# Mutating a nanobody against bacterial RecQ

This site on the bacterial ATP-dependent DNA helicase RecQ mixes charged side chains, exposed loop backbone and a hydrophobic patch. A binder must cover the nonpolar surface while compensating the polar groups for the water it displaces.

Target sequence: MNSIVFIDIEVEPISNRILDIGSIKDNGSSFHSNSISGFIGFLRDTKFICGHNILNHDLKYIQKNLVDAGISQPNIIDTLFLSPLLFPTKPYHHLLKDDKLQTEELNNPLNDSIKAKDLFFDEIAAFNQTDDSLKQIFYLLLDDKKEFQSFFDYTSYKSNDSKLEMIIQNTFYSEICSQ

Starting nanobody: EVQLQASGGGLVQAGGSLRLSCAASGRTSRIRAMAWFRQAPGKEREFVTAIYFLYDLASYTDSVKGRFTISRDNAKNTVYLEMNSLKPEDTAVYYCATFTKAVTYTEELAGGAAYWGQGTQVTVSS

Here is the predicted structure of the unmutated complex.
Amino acid sequence: MNSIVFIDIEVEPISNRILDIGSIKDNGSSFHSNSISGFIGFLRDTKFICGHNILNHDLKYIQKNLVDAGISQPNIIDTLFLSPLLFPTKPYHHLLKDDKLQTEELNNPLNDSIKAKDLFFDEIAAFNQTDDSLKQIFYLLLDDKKEFQSFFDYTSYKSNDSKLEMIIQNTFYSEICSQ
Amino acid sequence: EVQLQASGGGLVQAGGSLRLSCAASGRTSRIRAMAWFRQAPGKEREFVTAIYFLYDLASYTDSVKGRFTISRDNAKNTVYLEMNSLKPEDTAVYYCATFTKAVTYTEELAGGAAYWGQGTQVTVSS
């Protein structure tokens, strides 16, 4: 079983000082404090770190501390990039989460980490229900992108080095071949 | 599969400088980090430095901090090791390594390398 922790970091907008850190593990353990050293201790023995927009926001505030603590090459999963891929019928994935978080509780990152956890497991369920030819297309296009690599590592999904063009053609042929 | 070509080793006097390079070829798109290790005669291979692509940051073993600098050229899939103020105890075969899977903790890096280069000899005379 791949251990995973879900995080959210609140920073002061001008100073970029960390005001609060919320995180929850897949086993239900949680951390809610502004102590960076306490947070690093909470991360110990986890294999995956997940958050919403973590690659473009949260990571930059903690990455030096991670490297200094010997957490050198973590698996990072970002629910923001996964959502449009896996929920294509929901055009407001950014807006619903970001708007709701901004209007409800700006200073409660533990709640936001729980929301990221719930979204991530919804994304896992959607991926597991995705047609296998479409999974192959996702993997072959995205497994070398930092935004998606760790998700495929978490699911252990792999596709052999296949002819991507042929897979795409076969998939779309079945979608349009009613002639 | 990735192939690594390490070069730039040689003989240098103490206090001198060398620049090592390690070029990666093949399926390089999943490389997450590249590192240098070294092995002196009769000793185990030890970590020297790594550059982590996710962070765009580097780490160094204590004995080389301030003297060695790792850098990379993304366009060429190549990392460089600038070695300054070289000491006789820096004498070793230097190996570059790649990481295609996350190895979360620095102490686990040697066991997590996906591919190794053949090594290049660095000899520092007194």
């Amino acid at each position: 079983m791949n251990s995973i922790v879900f995080i959210d970091i609140e920073v002061e907008p001008i100073s970029n000082r960390i005001l609060d850190i919320g995180s929850i593990k897949d086993n239900g353990s949680s951390f809610h404090s502004n102590s960076i050293s306490g947070f690093i201790g909470f991360l110990r023995d986890t294999k995956f770190i997940c958050g919403h927009n973590i690659l473009n926001h949260d990571l930059k505030y903690i990455q030096k501390n991670l490297v200094d603590a010997g957490i050198s090459q973590p698996n990072i999963i970002d629910t923001l990039f996964l959502s449009p891929l896996l929920f294509p019928t929901k055009p407001y994935h950014h807006l619903l989460k970001d708007d709701k978080l901004q209007t409800e509780e700006l200073n409660n990152p533990l709640n936001d980490s729980i929301k990221a956890k719930d979204l991530f497991f919804d994304e896992i369920a959607a991926f597991n229900q995705t047609d296998d030819s479409l999974k192959q297309i996702f993997y072959l296009l995205l497994d070398d992108k930092k935004e998606f690599q760790s998700f495929f590592d978490y699911t252990s999904y792999k596709s052999n080095d296949s002819k991507l063009e042929m897979i795409i053609q076969n998939t779309f042929y079945s979608e349009i071949c009613s002639q | 599969e990735v192939q690594l070509q390490a070069s730039g080793g040689g003989l240098v006097q103490a206090g001198g400088s060398l620049r090592l390079s390690c070029a990666a070829s093949g399926r390089t798109s999943r490389i997450r980090a590249m590192a240098w290790f070294r092995q002196a005669p009769g000793k185990e291979r030890e970590f020297v430095t790594a550059i982590y692509f996710l962070y765009d940051l580097a780490s160094y073993t204590d004995s080389v901090k301030g003297r060695f600098t790792i850098s990379r050229d993304n366009a060429k899939n190549t990392v460089y090791l600038e070695m300054n103020s070289l000491k006789p105890e820096d004498t070793a075969v230097y190996y570059c390594a790649t990481f295609t899977k996350a190895v979360t903790y620095t102490e686990e890096l040697a066991g997590g390398a996906a591919y190794w280069g053949q090594g290049t000899q660095v000899t520092v005379s007194s």

None of these binders was made or assayed, and all structures and outcomes were computed. Numbering runs sequentially along each chain rather than following an antibody scheme. Every mutation was in the binder, and each variant was compared with the incumbent, the best design up to that point.

## Isoleucine in place of Ala58

The Ile58 variant underperformed badly in silico and was dropped. Ala58, in CDR2, had only grazed target Val67, yet the variant could not be placed reliably on the target. So slight a contact did not explain the loss.

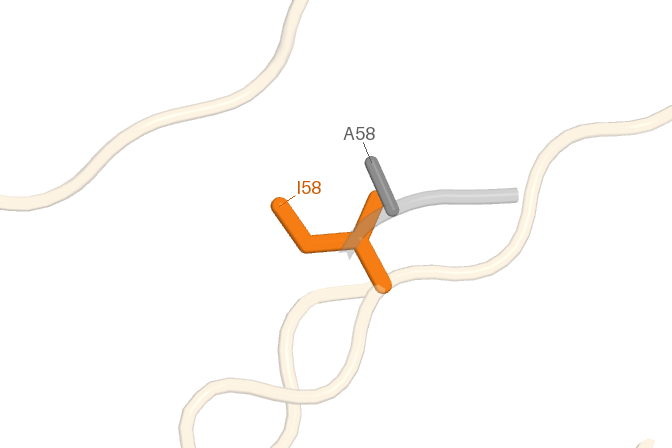
Isoleucine in place of Ala58, with the old side chain gray and the new one orange; target residues, blue in other close-ups, are too distant to appear. Only one of the repeated predictions is pictured each time, with dashes for its possible hydrogen bonds; a bond that most other predictions lack is treated as absent in the text.

## Glycine in place of Ser59, asparagine in place of Leu109

With Gly59 and Asn109, binding was far less likely by the model, and both were discarded. The original residues had brushed target Val67 and target Ser72 and Gln73, respectively. No dependable complex emerged, and neither mutation could be blamed alone.

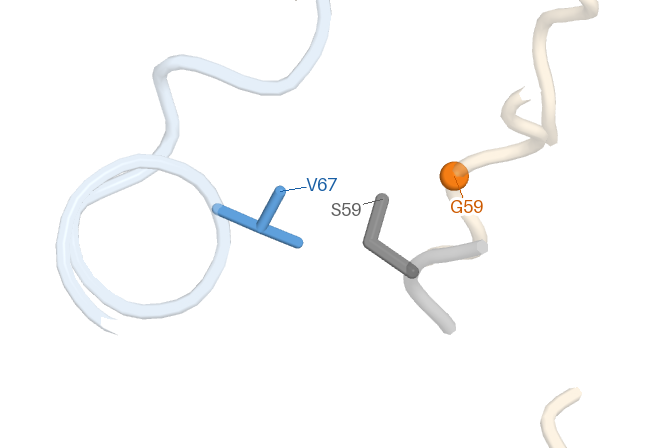
Glycine in place of Ser59, beside target Val67.

## Phenylalanine in place of Ser29

Phe29 was expected to reduce affinity and was not kept. This CDR1 position switched its packing from target Asp144 to Asp161. Nearby, binder Arg30 and Arg32 lost hydrogen bonds to the target's Asp143 backbone and Asn75, suggesting that the ring disturbed its loop.

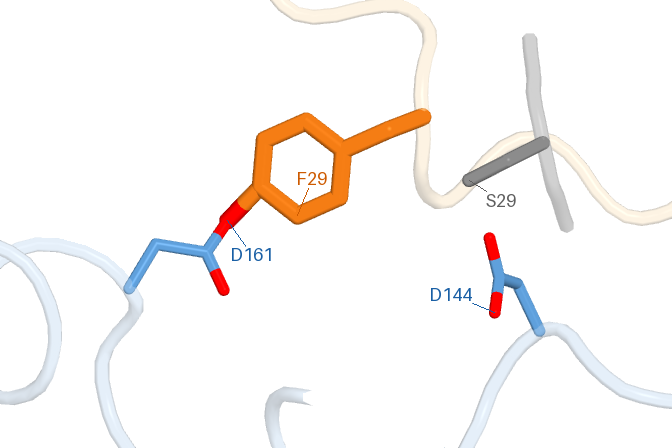
Phenylalanine in place of Ser29, with target Asp144 and Asp161.

## Tyrosine in place of Thr104

The Tyr104 variant underperformed in silico, so threonine stayed. In CDR3, Thr104 had paired backbone to backbone with target Ser72 and Gln73. Tyrosine reached target Thr46, Lys47, Ile71 and Pro74 but lost the Gln73 pairing, which may have mattered more than the added packing.

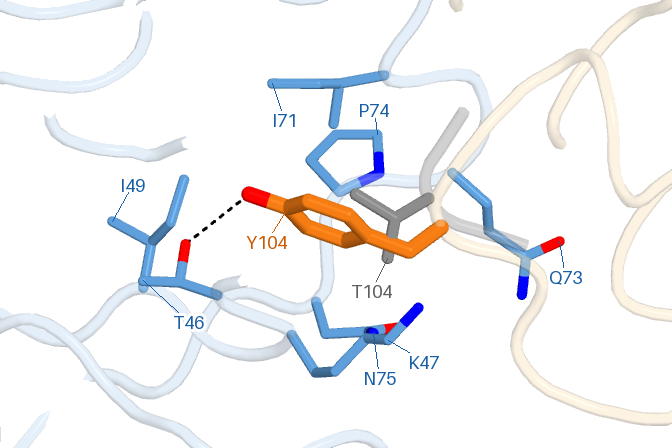
Tyrosine in place of Thr104, among target residues including Thr46, Lys47, Ile71 and Pro74.

## Tyrosine in place of Arg32, serine in place of Ala102

Together, Tyr32 and Ser102 were expected to reduce affinity sharply and were rejected. Binder Arg32 had formed a salt bridge with target Asp153 and hydrogen bonds to Asn75, Gln149 and Ser150, while binder Ala102 rested against target Asn75. The variant found no convincing placement, plausibly for want of arginine's charge.

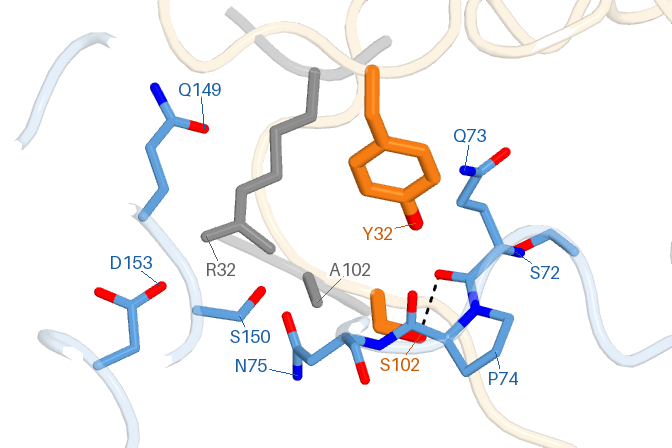
Tyrosine in place of Arg32 and serine in place of Ala102, near target Asn75, Gln149, Ser150 and Asp153.

## Leucine in place of Thr106

By the model, Leu106 made binding less likely, and the starting design remained the incumbent. Backbone pairing with target Gly70 survived. Lacking a hydroxyl, however, leucine could not reproduce threonine's side-chain hydrogen bonds to the target's Gly70 backbone and Ser72.

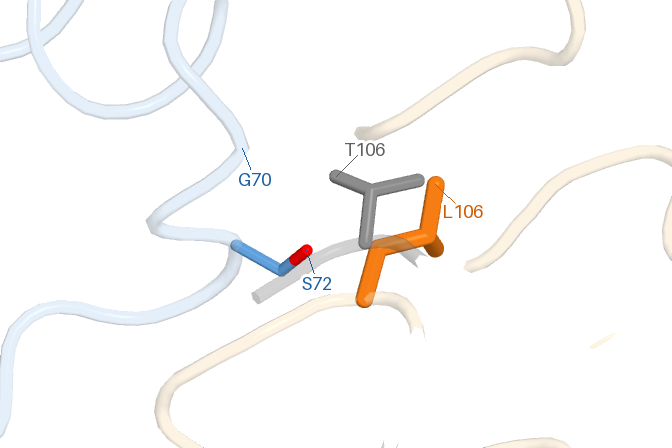
Leucine in place of Thr106, with target Gly70 and Ser72.

## Isoleucine in place of Phe99

The Ile99 variant outperformed by a wide margin in silico and became the incumbent. Phenylalanine had pressed against target Gln73, which isoleucine scarcely reached. Binder Ala102 moved from target Asn75 to Asp153, and binder Arg30 lost its salt bridge to that aspartate. Less bulk may have let CDR3 settle better, although the contacts did not explain so large a gain.

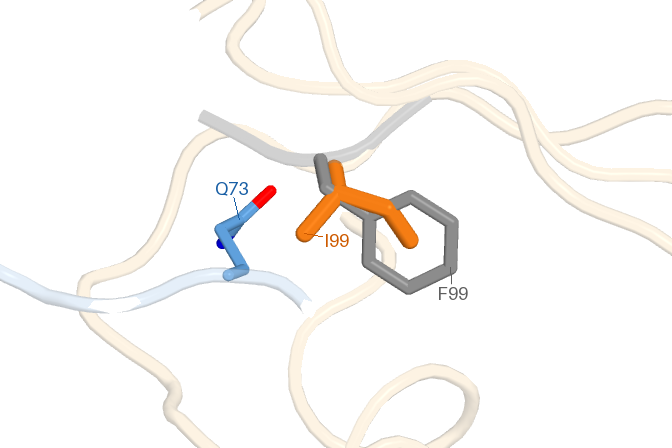
Isoleucine in place of Phe99, beside target Gln73.

## Leucine in place of Phe53, isoleucine in place of Ala58

Leu53 with Ile58 was expected to enhance affinity, and both were carried forward. Neither engaged the target appreciably, so the effect was probably indirect. Binder Tyr52 gained packing and a hydrogen bond to the backbone of target Pro74, and binder Arg30 bonded to target Tyr139, while binder Ser29 left target Asp144. Ile58 alone had fared badly earlier, so its effect may have depended on its surroundings.

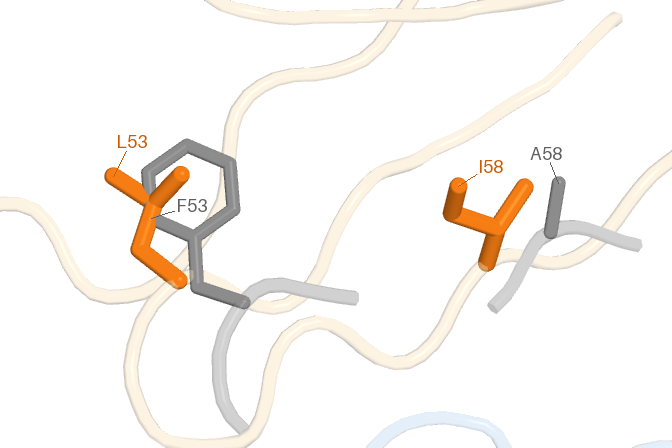
Leucine in place of Phe53 and isoleucine in place of Ala58, with no target residue near enough to draw.

## Phenylalanine in place of Leu54, alanine in place of Ile58

The variant carrying Phe54 and Ala58 was much less likely to bind, by the model, and was set aside. Phenylalanine retained leucine's packing against target Lys146 and Gln149, but the newly gained bonds to target Tyr139 and Pro74 disappeared. Either the larger ring or the reversion could have been responsible.

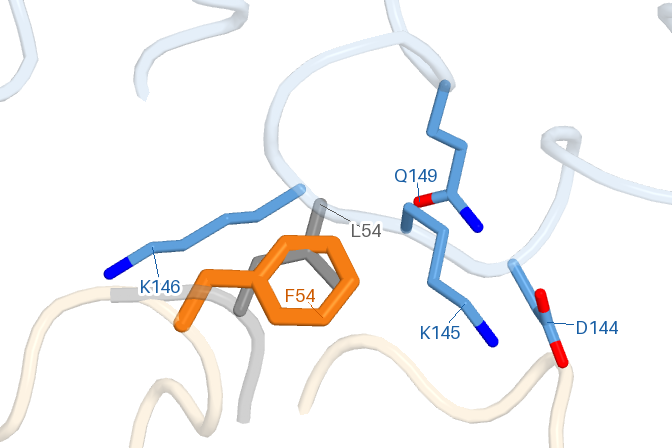
Phenylalanine in place of Leu54, with target Asp144, Lys145, Lys146 and Gln149.

## Proline in place of Leu54

Pro54 underperformed severely in silico, so leucine stayed. Leucine had lain against target Lys146 and Gln149, whereas the variant gave no trustworthy complex. Proline restricts the backbone and lacks an amide hydrogen, which may have distorted CDR2.

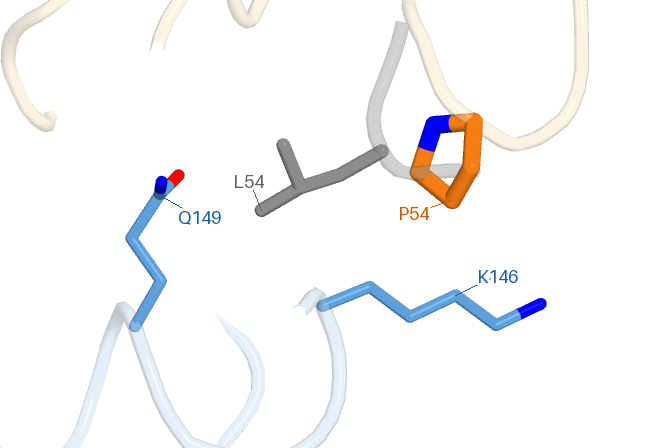
Proline in place of Leu54, with target Lys146 and Gln149.

## Glutamate in place of Lys101

Glu101 left expected affinity about the same and was not adopted. Neither residue held a lasting target contact in this background, which probably explained why a charge reversal was tolerated.

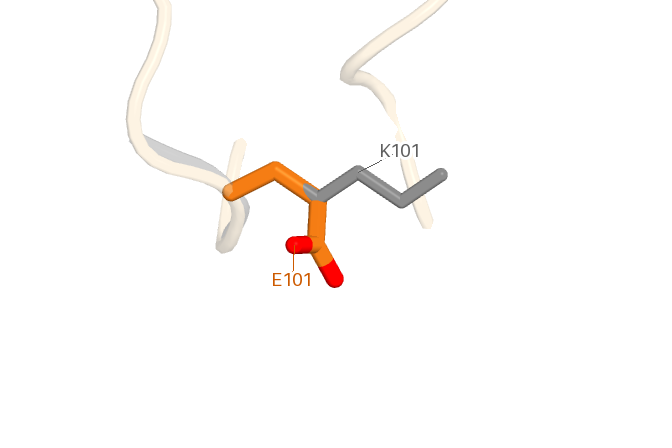
Glutamate in place of Lys101, with no target residue within drawing range.

## Isoleucine in place of both Arg32 and Tyr105

Combining Ile32 and Ile105 made binding far less likely by the model, and the incumbent stood. Arginine had engaged target Gln149 and Asp153, and tyrosine had leaned on target Ile71. No reliable binding geometry remained. Isoleucine cannot form a salt bridge, but losing the aromatic ring may also have contributed.

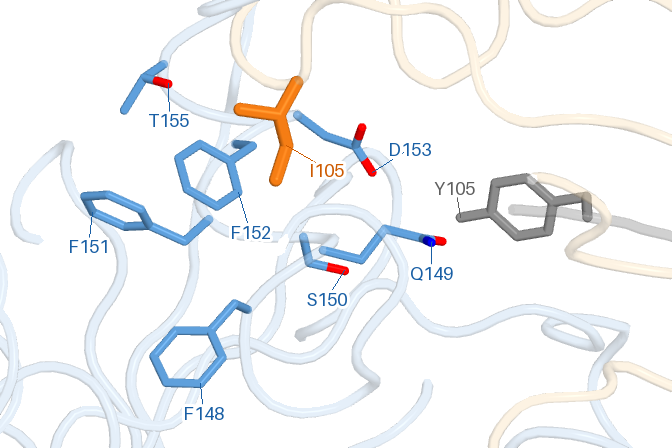
Isoleucine in place of Tyr105, with the variant overlaid on the incumbent's pose and target Phe148 through Asp153 and Thr155 drawn.

## Serine in place of Thr106

Ser106 was expected to reduce affinity and was discarded. Serine kept the backbone pairing with target Gly70 and the bond to target Ser72, but lost the side-chain bond to the Gly70 backbone. Threonine's methyl group may have helped orient the hydroxyl.

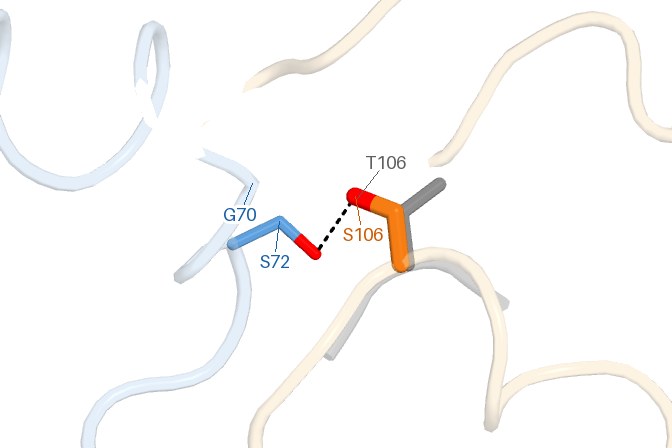
Serine in place of Thr106, with target Gly70 and Ser72.

## Tyrosine in place of Arg32, glutamate in place of Gly112

The Tyr32 and Glu112 pair underperformed heavily in silico and was dropped. Tyrosine packed against target Gln149 and Asp153, but offered the aspartate a hydrogen bond instead of a salt bridge. Bonds to target Tyr139 and Pro74 also vanished. Binder position 112 had no persistent contact before or after, making the lost arginine the likelier, though unproven, cause.

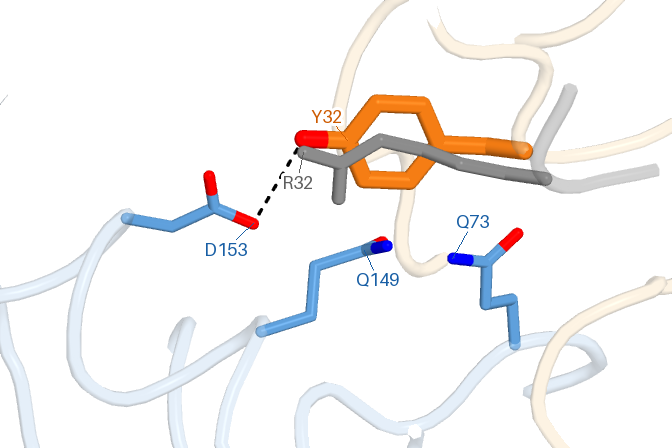
Tyrosine in place of Arg32, with target Gln73, Gln149 and Asp153.

## Serine in place of Ala33

The Ser33 variant was more likely to bind, by the model, and became the incumbent. Alanine had only skimmed target Gln73, whereas serine packed against it and formed a hydrogen bond. The backbones of binder Lys101 and Val103 also bonded to that glutamine, and the backbone of binder Ala102 to target Lys47. A small hydroxyl seemed to organize a polar network around the glutamine's amide.

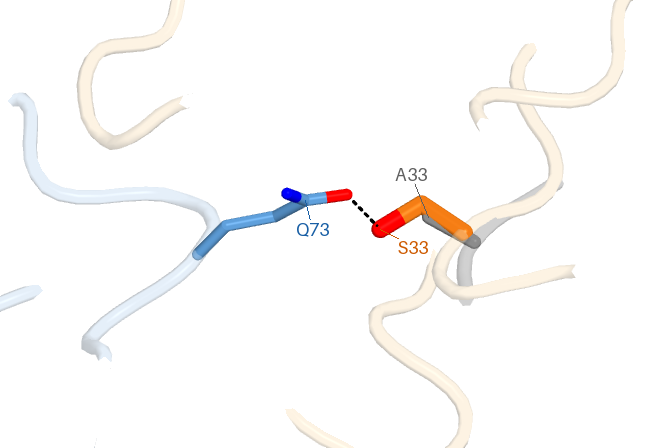
Serine in place of Ala33, beside target Gln73.

## Histidine in place of Ser59, glutamine in place of Thr106

His59 with Gln106 was expected to reduce affinity greatly, and neither was kept. Histidine traded serine's hydrogen bond to target Ser72 for packing against target Val67, while glutamine lost threonine's bonds to target Gly70 and Ser72. The nanobody shifted and CDR3 shed further backbone bonds, perhaps because the longer side chains did not fit beside this loop.

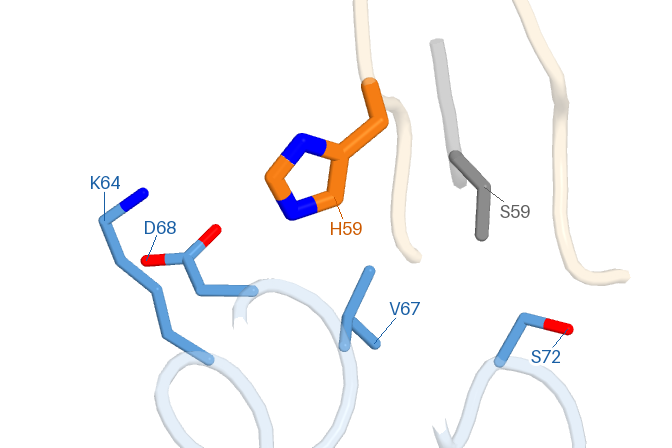
Histidine in place of Ser59, with target Lys64, Val67, Asp68 and Ser72.

## Leucine in place of Val103, phenylalanine in place of Leu109

With Leu103 and Phe109, the variant strongly underperformed in silico and was rejected. The backbone bond from binder position 103 moved from target Gln73 to Asn75, and Phe109 hardly met the glutamine that leucine had covered. Binder Thr104 lost its pairing with target Ser72 and Gln73, suggesting that added bulk pushed CDR3 out of register.

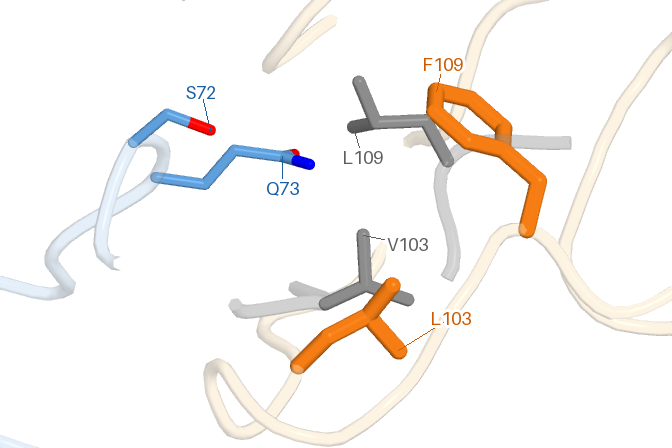
Leucine in place of Val103 and phenylalanine in place of Leu109, with target Ser72 and Gln73.

## Tyrosine in place of Ser33

Tyr33 made binding much less likely by the model, so serine stayed. The ring packed against target Gln73, but the hydrogen bonds to it from binder positions 33, 101 and 103 were lost. Tyrosine probably held its hydroxyl too far out and crowded the site.

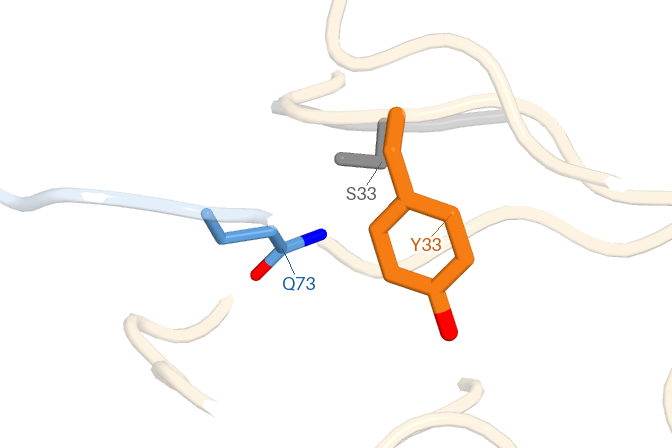
Tyrosine in place of Ser33, beside target Gln73.

## The resulting design and what the target wants

Best design overall: EVQLQASGGGLVQAGGSLRLSCAASGRTSRIRSMAWFRQAPGKEREFVTAIYLLYDLISYTDSVKGRFTISRDNAKNTVYLEMNSLKPEDTAVYYCATITKAVTYTEELAGGAAYWGQGTQVTVSS

It carried serine in place of Ala33, leucine in place of Phe53, and isoleucine in place of both Ala58 and Phe99. It far outperformed the starting nanobody in silico, with a confidently predicted interface.

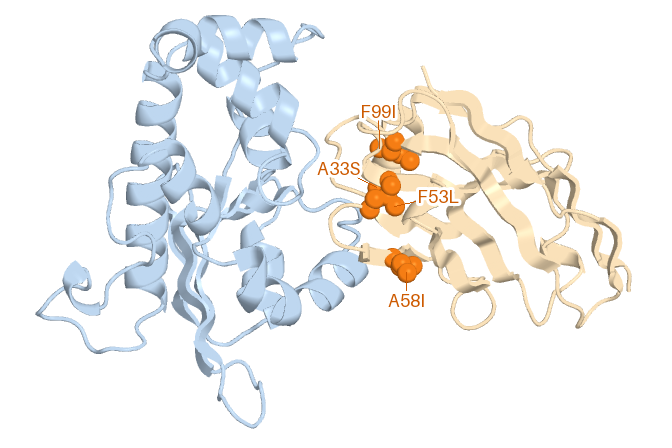
The final complex, with the target pale blue, the binder pale orange and the side chains that differ from the start as orange spheres.

The predictions favored close polar contact with the target's Gly70 to Pro74 loop. On the binder, this meant a small hydroxyl at 33, isoleucine rather than phenylalanine at 99, threonine at 104 with its backbone pairing intact, and threonine's branched hydroxyl side chain at 106.

Around that loop, binder Arg30 and Arg32 matched target Asp143 and Asp153, although arginine's value was never isolated. Binder Tyr52, Leu54, Tyr55 and Leu57 supplied aromatic and aliphatic packing, with Tyr55 covering target Leu55, Leu59 and Ile76.

The predictions disfavored aromatic rings at binder positions 29, 33 and 104, proline at 54, and every combination that removed Arg32. Extra packing generally did not make up for lost hydrogen bonds.